The starting design is an antibody Fv that sits mainly against a helix near the C-terminus of its target, the oleate-induced peroxisomal protein POX18 of Candida maltosa.

Starting design: VH: QITLKESGPTLVKPTQTLTLTCTFSGFPLTTSLIAVSWIRQPPGKALEWLALIFGNDYKRNNPSLKSRLTVTKDTSKNQVVLTMTNMDPVDTATYYCARYHNPKSLDYWGQGTLVTVSS VL: DIQMTQSPSSLSTSVGDRVTITCRASQGIGESLAWYQQKPGKAPKLLIYEASTLQSGVASRFSGSGSGTDFTFTISSLQPEDVATYFCQQQYNVPLTFGQGTKLEIK

Target: SVEVDGFNASPLFKELHEGLADKSKAEEAVKAVNAVIVITLKNKEGKEQSWVLDLKKAGTLAKVDGAAPKGDVQLILKDVDFVKLANNKVNGQKLFMNGKLKVKGNMMKATAIESVFKKLDPRPKL

Predicted starting complex, target first:
Amino acid sequence: SVEVDGFNASPLFKELHEGLADKSKAEEAVKAVNAVIVITLKNKEGKEQSWVLDLKKAGTLAKVDGAAPKGDVQLILKDVDFVKLANNKVNGQKLFMNGKLKVKGNMMKATAIESVFKKLDPRPKL
Amino acid sequence: QITLKESGPTLVKPTQTLTLTCTFSGFPLTTSLIAVSWIRQPPGKALEWLALIFGNDYKRNNPSLKSRLTVTKDTSKNQVVLTMTNMDPVDTATYYCARYHNPKSLDYWGQGTLVTVSS
Amino acid sequence: DIQMTQSPSSLSTSVGDRVTITCRASQGIGESLAWYQQKPGKAPKLLIYEASTLQSGVASRFSGSGSGTDFTFTISSLQPEDVATYFCQQQYNVPLTFGQGTKLEIK
């Protein structure tokens, strides 16, 4: 399971995980991104949780149990800000410039995440 | 068919502001996977990346040029505009615009325009 | 900034020969490297991205390999139309940076 109690991002991760179960969508995402993306969120209680979005080989999303792997790029931000980013309520440029999004590793690969959300999350965005 | 074309002045005096327009066709500039980038090449020298702007307005400038660069887009006209202030003779170069596609890098280029900075 | 060091700076060889050009990054960039061909008076043309992936429409005699800091570009059998300057470019982080180029000539 990719859902974690206490994280507002859980429904999004569920949708991404289900979207990647479609082999054709997973292969398209791998081709478009070609990177392992680690997403580390902090919720309002101060709990940290990481997920690995493997869009380099496997085309999968997994919850991290234990220490987060290195990945090609790591995105570090608050749970609520990640949900806003995924729902197109704020863009990554604004979060990065305001210090709300840390990016470690391959900065150019980080720009692809918003397109991944648009392709794999069928939920309406207001 | 993807095309990009640079336009603007070919001769600029020192201290003036250079404005170049990239007019593109064959692709939309609307997603976070596609950007238009500016690159220059002084005669006989290496390429230097200047700036880029993605379809979702994510943008970056080369920090070696600091606040001299501004990049903007007008998606209704399929145009990206580069503004470079305080031009100097060392800025004489061929200026290119190119499409950046993640992960393909700079996959389509304009023909370039030579800008000479001379009094 | 990530510096790209390219070798050799020039190369003169015969039609049909195998050509090898190397590129070294000042830090690890994974596979995030592109190769370009530039003929005099023309814009660069993308040949290879992500170290080893051939761009659509590019002849199969061109290839690339490597990861991390060390990368190789190969022309398996040089053709007369391959006379050009070749550049590597890292696609890992901004500023995007290029090698100084390798001028390839036919003897």
């Amino acid at each position: 399971s990719v859902e974690v109690d206490g994280f507002n991002a859980s429904p999004l991760f569920k949708e991404l995980h289900e979207g990647l179960a479609d082999k054709s969508k997973a292969e398209e995402a791998v081709k478009a991104v070609n990177a392992v993306i680690v997403i580390t969120l902090k919720n309002k209680e101060g709990k940290e949780q990481s997920w690995v979005l493997d869009l380099k080989k496997a085309g999968t999303l997994a919850k991290v149990d234990g220490a987060a792997p290195k990945g090609d790029v790591q995105l570090i931000l608050k749970d609520v800000d990640f949900v806003k980013l995924a729902n197109n309520k704020v863009n990554g440029q604004k979060l990065f410039m305001n210090g709300k999004l840390k990016v470690k590793g391959n900065m150019m690969k980080a720009t692809a995440i918003e397109s991944v959300f648009k392709k794999l999350d069928p939920r309406p965005k207001l | 068919q993807i095309t990009l074309k640079e336009s603007g002045p070919t001769l600029v005096k020192p201290t003036q502001t250079l404005t170049l327009t990239c007019t593109f066709s064959g692709f939309p500039l609307t997603t976070s996977l596609i950007a238009v980038s500016w690159i220059r090449q002084p005669p006989g020298k290496a390429l230097e990346w200047l700036a880029l702007i993605f379809g979702n307005d994510y943008k970056r400038n080369n920090p070696s040029l600091k606040s001299r660069l501004t990049v903007t887009k007008d998606t209704s006209k399929n145009q990206v505009v580069l503004t470079m202030t305080n031009m100097d003779p060392v800025d004489t170069a061929t200026y290119y615009c190119a499409r950046y596609h993640n992960p393909k890098s700079l996959d389509y280029w304009g023909q370039g325009t030579l800008v000479t900075v001379s009094s | 900034d990530i510096q790209m060091t390219q070798s050799p700076s020039s190369l003169s060889t015969s039609v049909g020969d195998r050509v090898t050009i190397t590129c070294r990054a000042s830090q690890g960039i994974g596979e995030s490297l592109a190769w370009y061909q530039q003929k005099p008076g023309k814009a660069p043309k993308l040949l290879i991205y992500e170290a080893s992936t051939l761009q659509s429409g590019v002849a199969s005699r061109f290839s690339g390999s490597g990861s991390g800091t060390d990368f190789t570009f190969t022309i398996s059998s040089l053709q007369p139309e391959d006379v050009a300057t070749y550049f590597c470019q890292q696609q890992y982080n901004v500023p995007l940076t290029f090698g100084q180029g390798t001028k390839l000539e036919i003897k």

Antibody residues carry the prefix H: or L: and are numbered sequentially along each chain, while target residues have no prefix. All structures and outcomes here are computed, and none has been confirmed by experiment.

M108, on that helix, is surrounded by H:F54, H:Y100 and L:L96. Further along, H:N56 hydrogen-bonds to E114 and H:S32 to S115. CDR-H2 also reaches Q93, CDR-H3 reaches A32, and the light chain covers G105 to M107, along with N34 and K109. Each trial is compared with the parent sequence, the best design up to that point.

The first trial is H:V36I/H:R60F/H:D107H. Of the old residues, only H:R60 consistently meets the target, hydrogen-bonding to Q93 and lying against F96. The variant is a far better predicted binder and becomes the parent sequence. H:F60 rests on T111, while H:Y58 gains contact with G92 and the H:S32 backbone bonds to S115. The ring may help seat CDR-H2, but the three replacements cannot be credited separately.

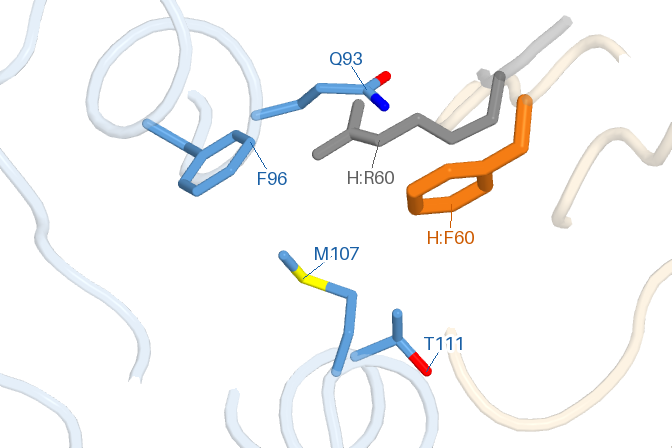
H:R60F near Q93, F96, M107 and T111, with the old side chain gray, the new one orange and target residues blue. Here and below, any dashes link polar atoms that lie close in one sampled model; some don't hold up in repeat predictions, and the text doesn't count them.

H:N102R replaces a CDR-H3 asparagine that hydrogen-bonds to K109 and the M108 backbone. Predicted binding is sharply reduced. The arginine keeps the M108 bond and reaches T111 and A112, but the H:S32 backbone loses its bond to S115. A long cationic side chain pressed against K109 is probably a poor match in both size and charge.

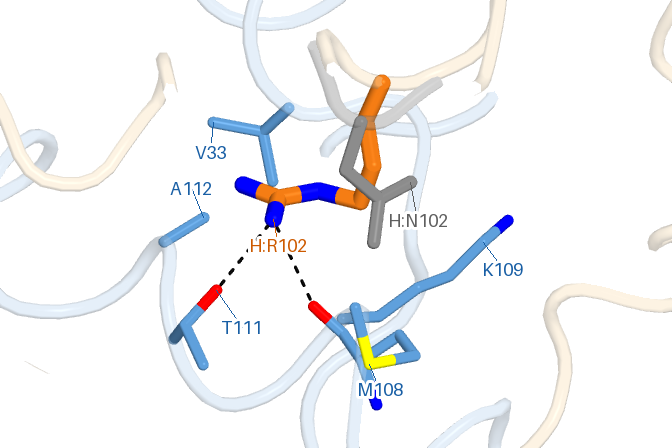
H:N102R with V33, M108, K109, T111 and A112.

H:Y100Q exchanges an aromatic ring lying against M108 for an amide. This ranks worse. The antibody adopts a different pose, with the glutamine against M97, which suggests that the ring helps hold it in register around M108.

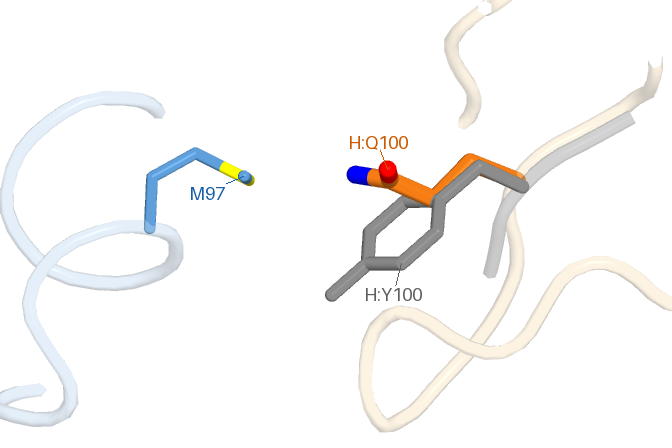
H:Y100Q and M97, with the old binder superimposed on the new pose.

H:P103Q alters a CDR-H3 proline that rests against N34. Predicted binding is essentially unchanged, and the proline stays. Glutamine leans on the same residue, apparently without finding a partner for its amide.

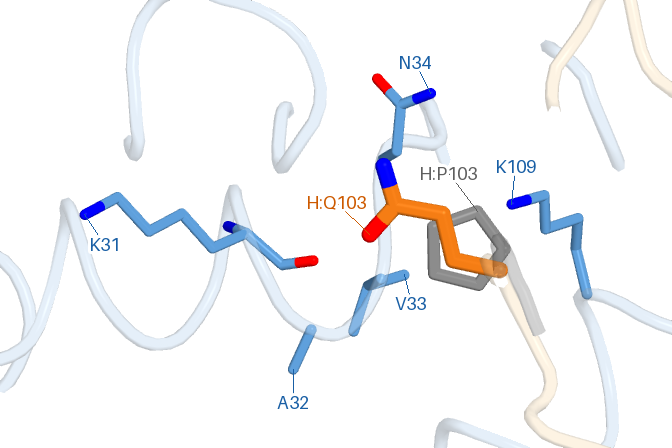
H:P103Q beside K31 to N34 and K109.

In CDR-L2, L:E50Q neutralizes a glutamate that forms a hydrogen bond with N34 and a salt bridge with K109. The result is a poorer predicted binder. Glutamine only grazes those partners, and since its size is nearly the same, the charge is probably what matters.

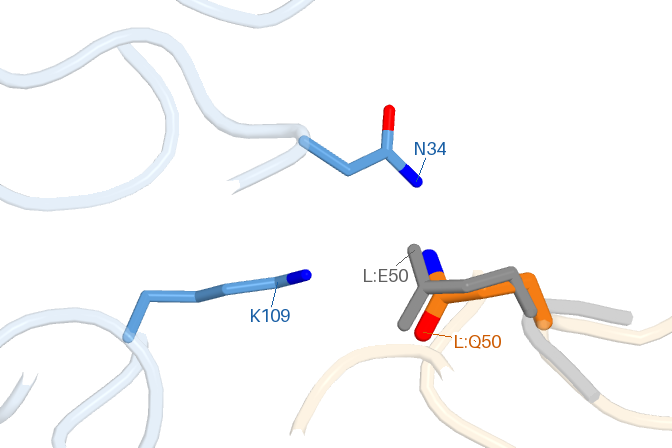
L:E50Q with N34 and K109.

L:E50Y puts an aromatic ring in place of the same link to N34 and K109. It is predicted to be severely damaging. The tyrosine hydrogen-bonds to K56 instead, and its bulk may add to the cost of losing the salt bridge.

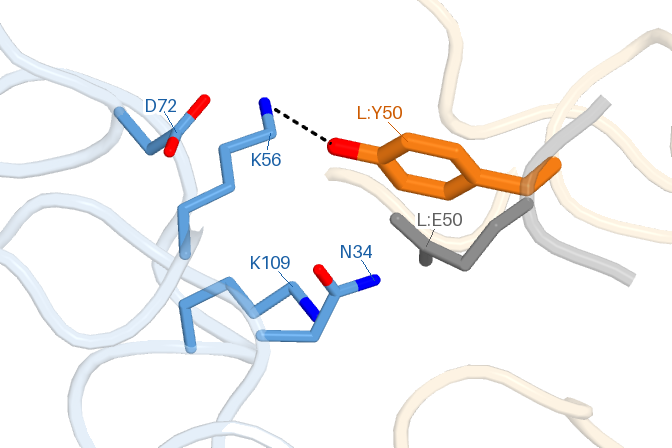
L:E50Y among N34, K56, D72 and K109.

H:D57Q changes a CDR-H2 aspartate that merely brushes Q93. The variant ranks far worse. It cannot be placed reliably on the target, so there are no new contacts to interpret, and the slight old one does not explain the loss. The aspartate might support the shape of its own loop.

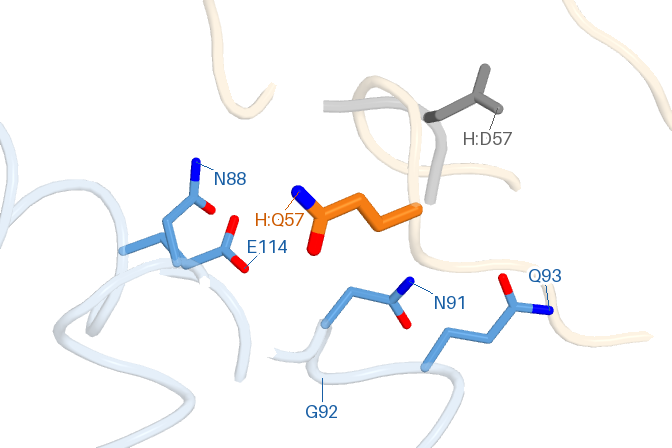
H:D57Q with N88, N91, G92, Q93 and E114.

H:N102Y returns to the asparagine bonded to K109 and the M108 backbone. This is a much poorer predicted binder. The ring lies against M108, K109 and A112 without those bonds, and although CDR-H2 gains contacts, H:S32 loses hydrogen bonds to T111 and S115. As with arginine, a large residue here seems to disturb CDR-H1 further along the helix.

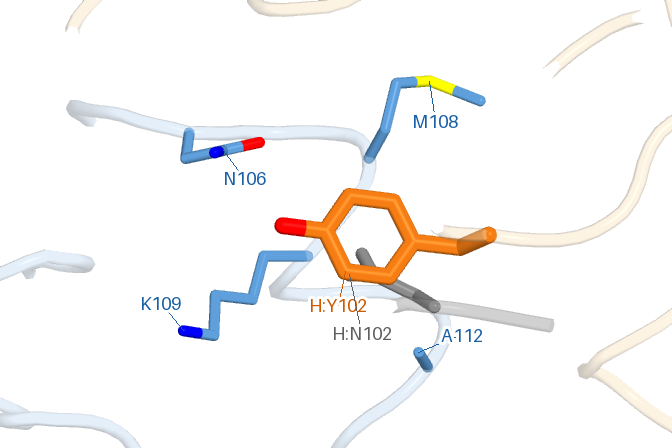
H:N102Y with N106, M108, K109 and A112.

H:N102I trades the same hydrogen-bonding amide for a compact hydrophobic side chain. It ranks about level with the parent sequence and is not kept. Isoleucine makes only glancing contact with A32, V33, M108, T111 and A112, so modest size may matter more here than the asparagine's bonds.

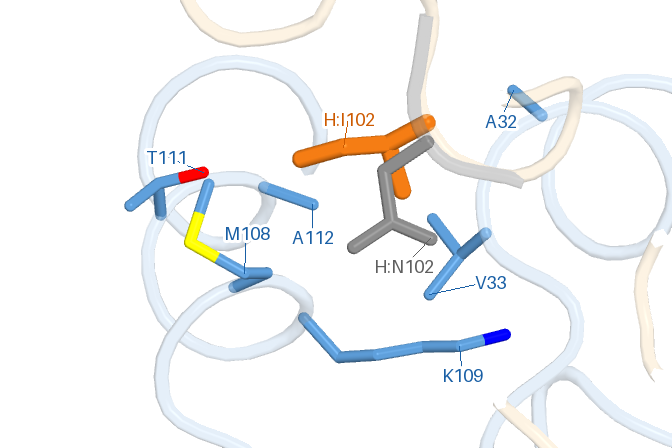
H:N102I among A32, V33, M108, K109, T111 and A112.

H:P103T revisits the proline resting on N34. Predicted binding is improved, and the threonine enters the parent sequence. It hydrogen-bonds to K109 and to the backbone of A32 and V33. A hydroxyl held close to the main chain seems to suit these partners, where proline has no donor and glutamine may be too long.

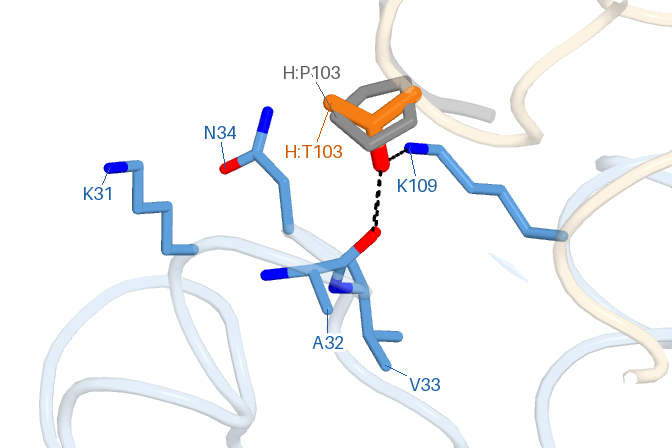
H:P103T beside K31 to N34 and K109.

H:H101W enlarges a CDR-H3 histidine that lies against A32. The replacement is predicted to be tolerated, without benefit, and is left out. Tryptophan bonds to the A32 backbone, but H:T103 loses its own bond there and H:N102 loses the one it now makes to T111. Gains and losses plausibly cancel.

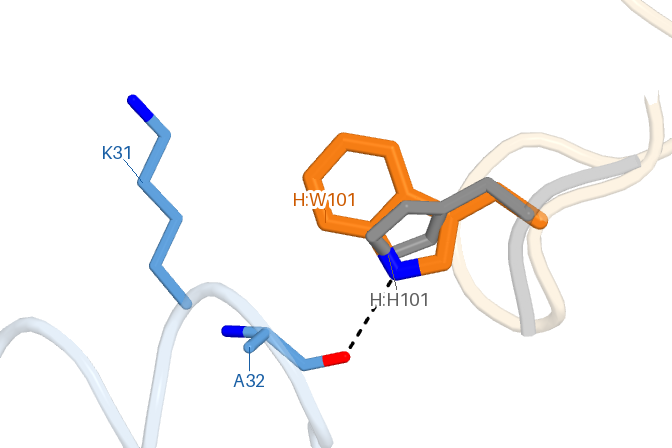
H:H101W with K31 and A32.

H:Y58E replaces a CDR-H2 tyrosine that spans G92, Q93, T111 and E114, hydrogen-bonding to E114 and the G92 backbone. Predicted binding is reduced. Glutamate bonds to the backbone of G92 and Q93, but gives up much of the ring's packing and brings a negative charge close to E114. Both changes probably count against it.

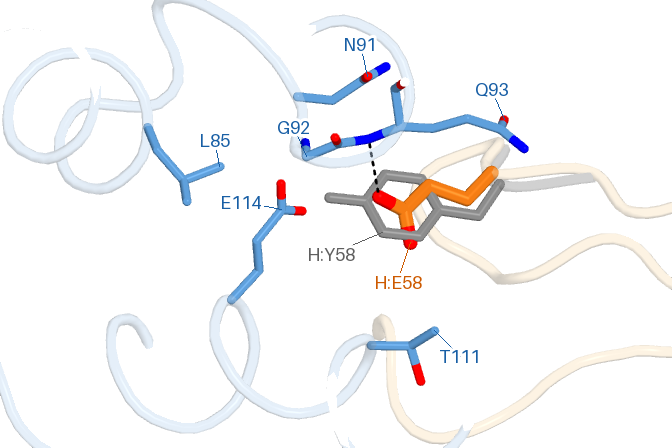
H:Y58E with L85, N91, G92, Q93, T111 and E114.

In CDR-L3, L:Y92N shortens a residue that covers G105 and N106 and pairs its backbone with that of M107. The ranking hardly moves, so the tyrosine stays. Asparagine retains the N106 contact and the backbone bond, while H:L52 and L:V94 close in on M108. The ring appears dispensable.

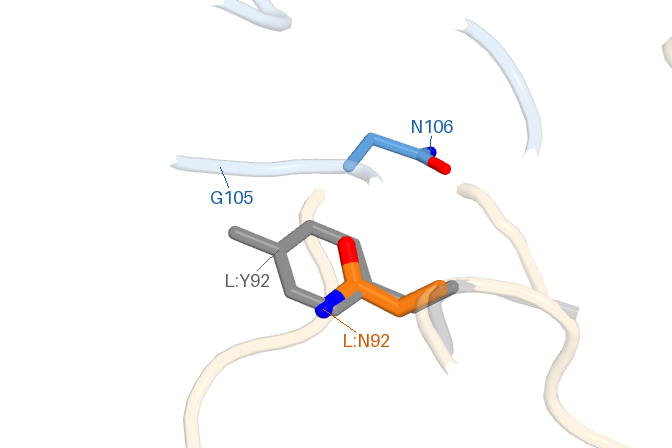
L:Y92N with G105 and N106.

H:F60Y adds a hydroxyl to the ring resting on T111. Predicted binding is about the same, and phenylalanine is retained. Tyrosine only skims Q93 and T111, and H:Y58 comes away from T111 as L:V94 meets M108. The hydroxyl seems to find nothing useful to do.

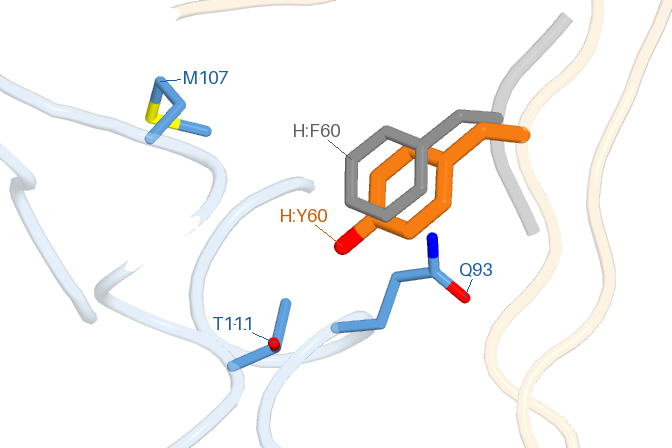
H:F60Y near Q93, M107 and T111.

H:Y58N/H:K59T/H:T103P changes the tyrosine spanning G92, Q93, T111 and E114, a lysine whose backbone bonds to Q93, and the threonine bonded to A32, V33 and K109. Together they are predicted to be strongly damaging. H:N58 finds hydrogen bonds to N91, E114 and the Q93 backbone but packs less broadly, and H:T59 keeps the backbone bond. The proline simply rests on A32. Elsewhere, H:F54 leaves M108 and L:E31 loses a salt bridge with K56. Earlier trials cast suspicion on the loss of H:Y58 and H:T103, though this one cannot apportion the blame.

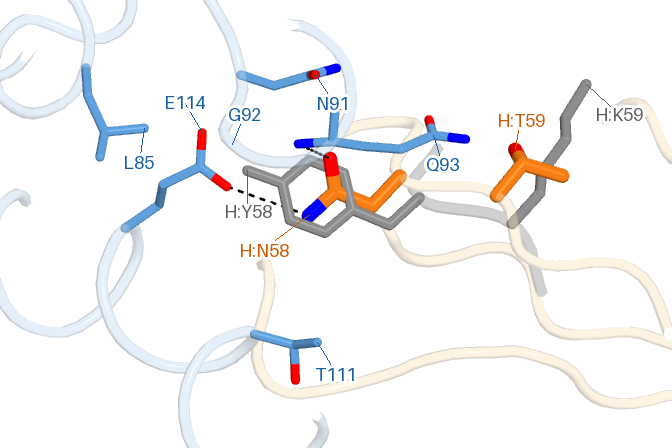
H:Y58N/H:K59T with L85, N91, G92, Q93, T111 and E114.

H:N102I is tried again, now next to H:T103, where the asparagine bonds to T111 and the M108 backbone. This time it is predicted to be advantageous and is carried forward. Isoleucine sits against A112, and its backbone hydrogen-bonds to K109. Because the same replacement is neutral beside H:P103, the threonine probably positions the loop so that a compact hydrophobic side chain can settle onto the helix.

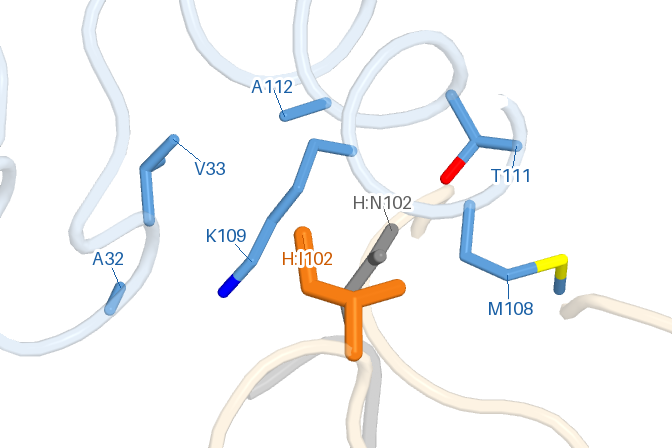
H:N102I among A32, V33, M108, K109, T111 and A112.

The best design overall is H:V36I/H:R60F/H:N102I/H:P103T/H:D107H, with the light chain unchanged. It is a far better predicted binder than the starting design, and its interface is modelled with confidence.

Final design: VH: QITLKESGPTLVKPTQTLTLTCTFSGFPLTTSLIAISWIRQPPGKALEWLALIFGNDYKFNNPSLKSRLTVTKDTSKNQVVLTMTNMDPVDTATYYCARYHITKSLHYWGQGTLVTVSS VL: DIQMTQSPSSLSTSVGDRVTITCRASQGIGESLAWYQQKPGKAPKLLIYEASTLQSGVASRFSGSGSGTDFTFTISSLQPEDVATYFCQQQYNVPLTFGQGTKLEIK

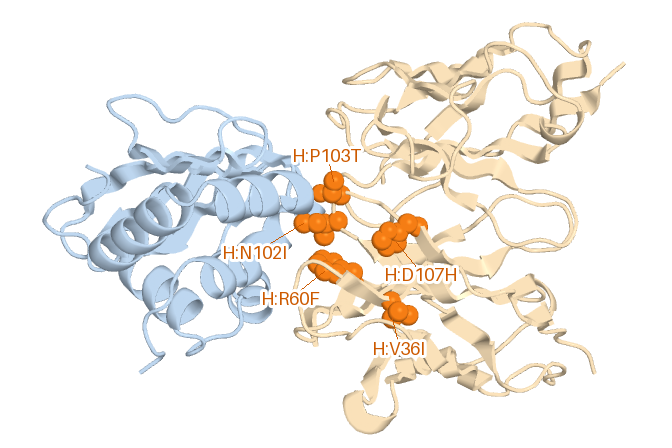
The final complex, with the target pale blue, the binder pale orange and side chains that differ from the start as orange spheres.

Against this target, the predictions favor a hydrophobic enclosure for M108, built from H:L52, H:F54, L:L96 and the ring of H:Y100. They also favor tyrosine at H:58 across G92, Q93, T111 and E114, and accept either phenylalanine or tyrosine at H:60. In CDR-H3 they prefer a small hydroxyl-bearing residue at H:103, bonded to K109 and the A32 and V33 backbone, paired with a compact hydrophobic one at H:102 against A112. Around this core they favor keeping the acid at L:50 opposite K109, the hydrogen bonds of H:S32 to T111 and S115, and the aspartate at H:57, despite its slight contact. The changes to avoid, on these predictions, are bulky residues at H:102, a neutral residue at L:50, a negative charge at H:58 beside E114, and loss of the ring at H:100.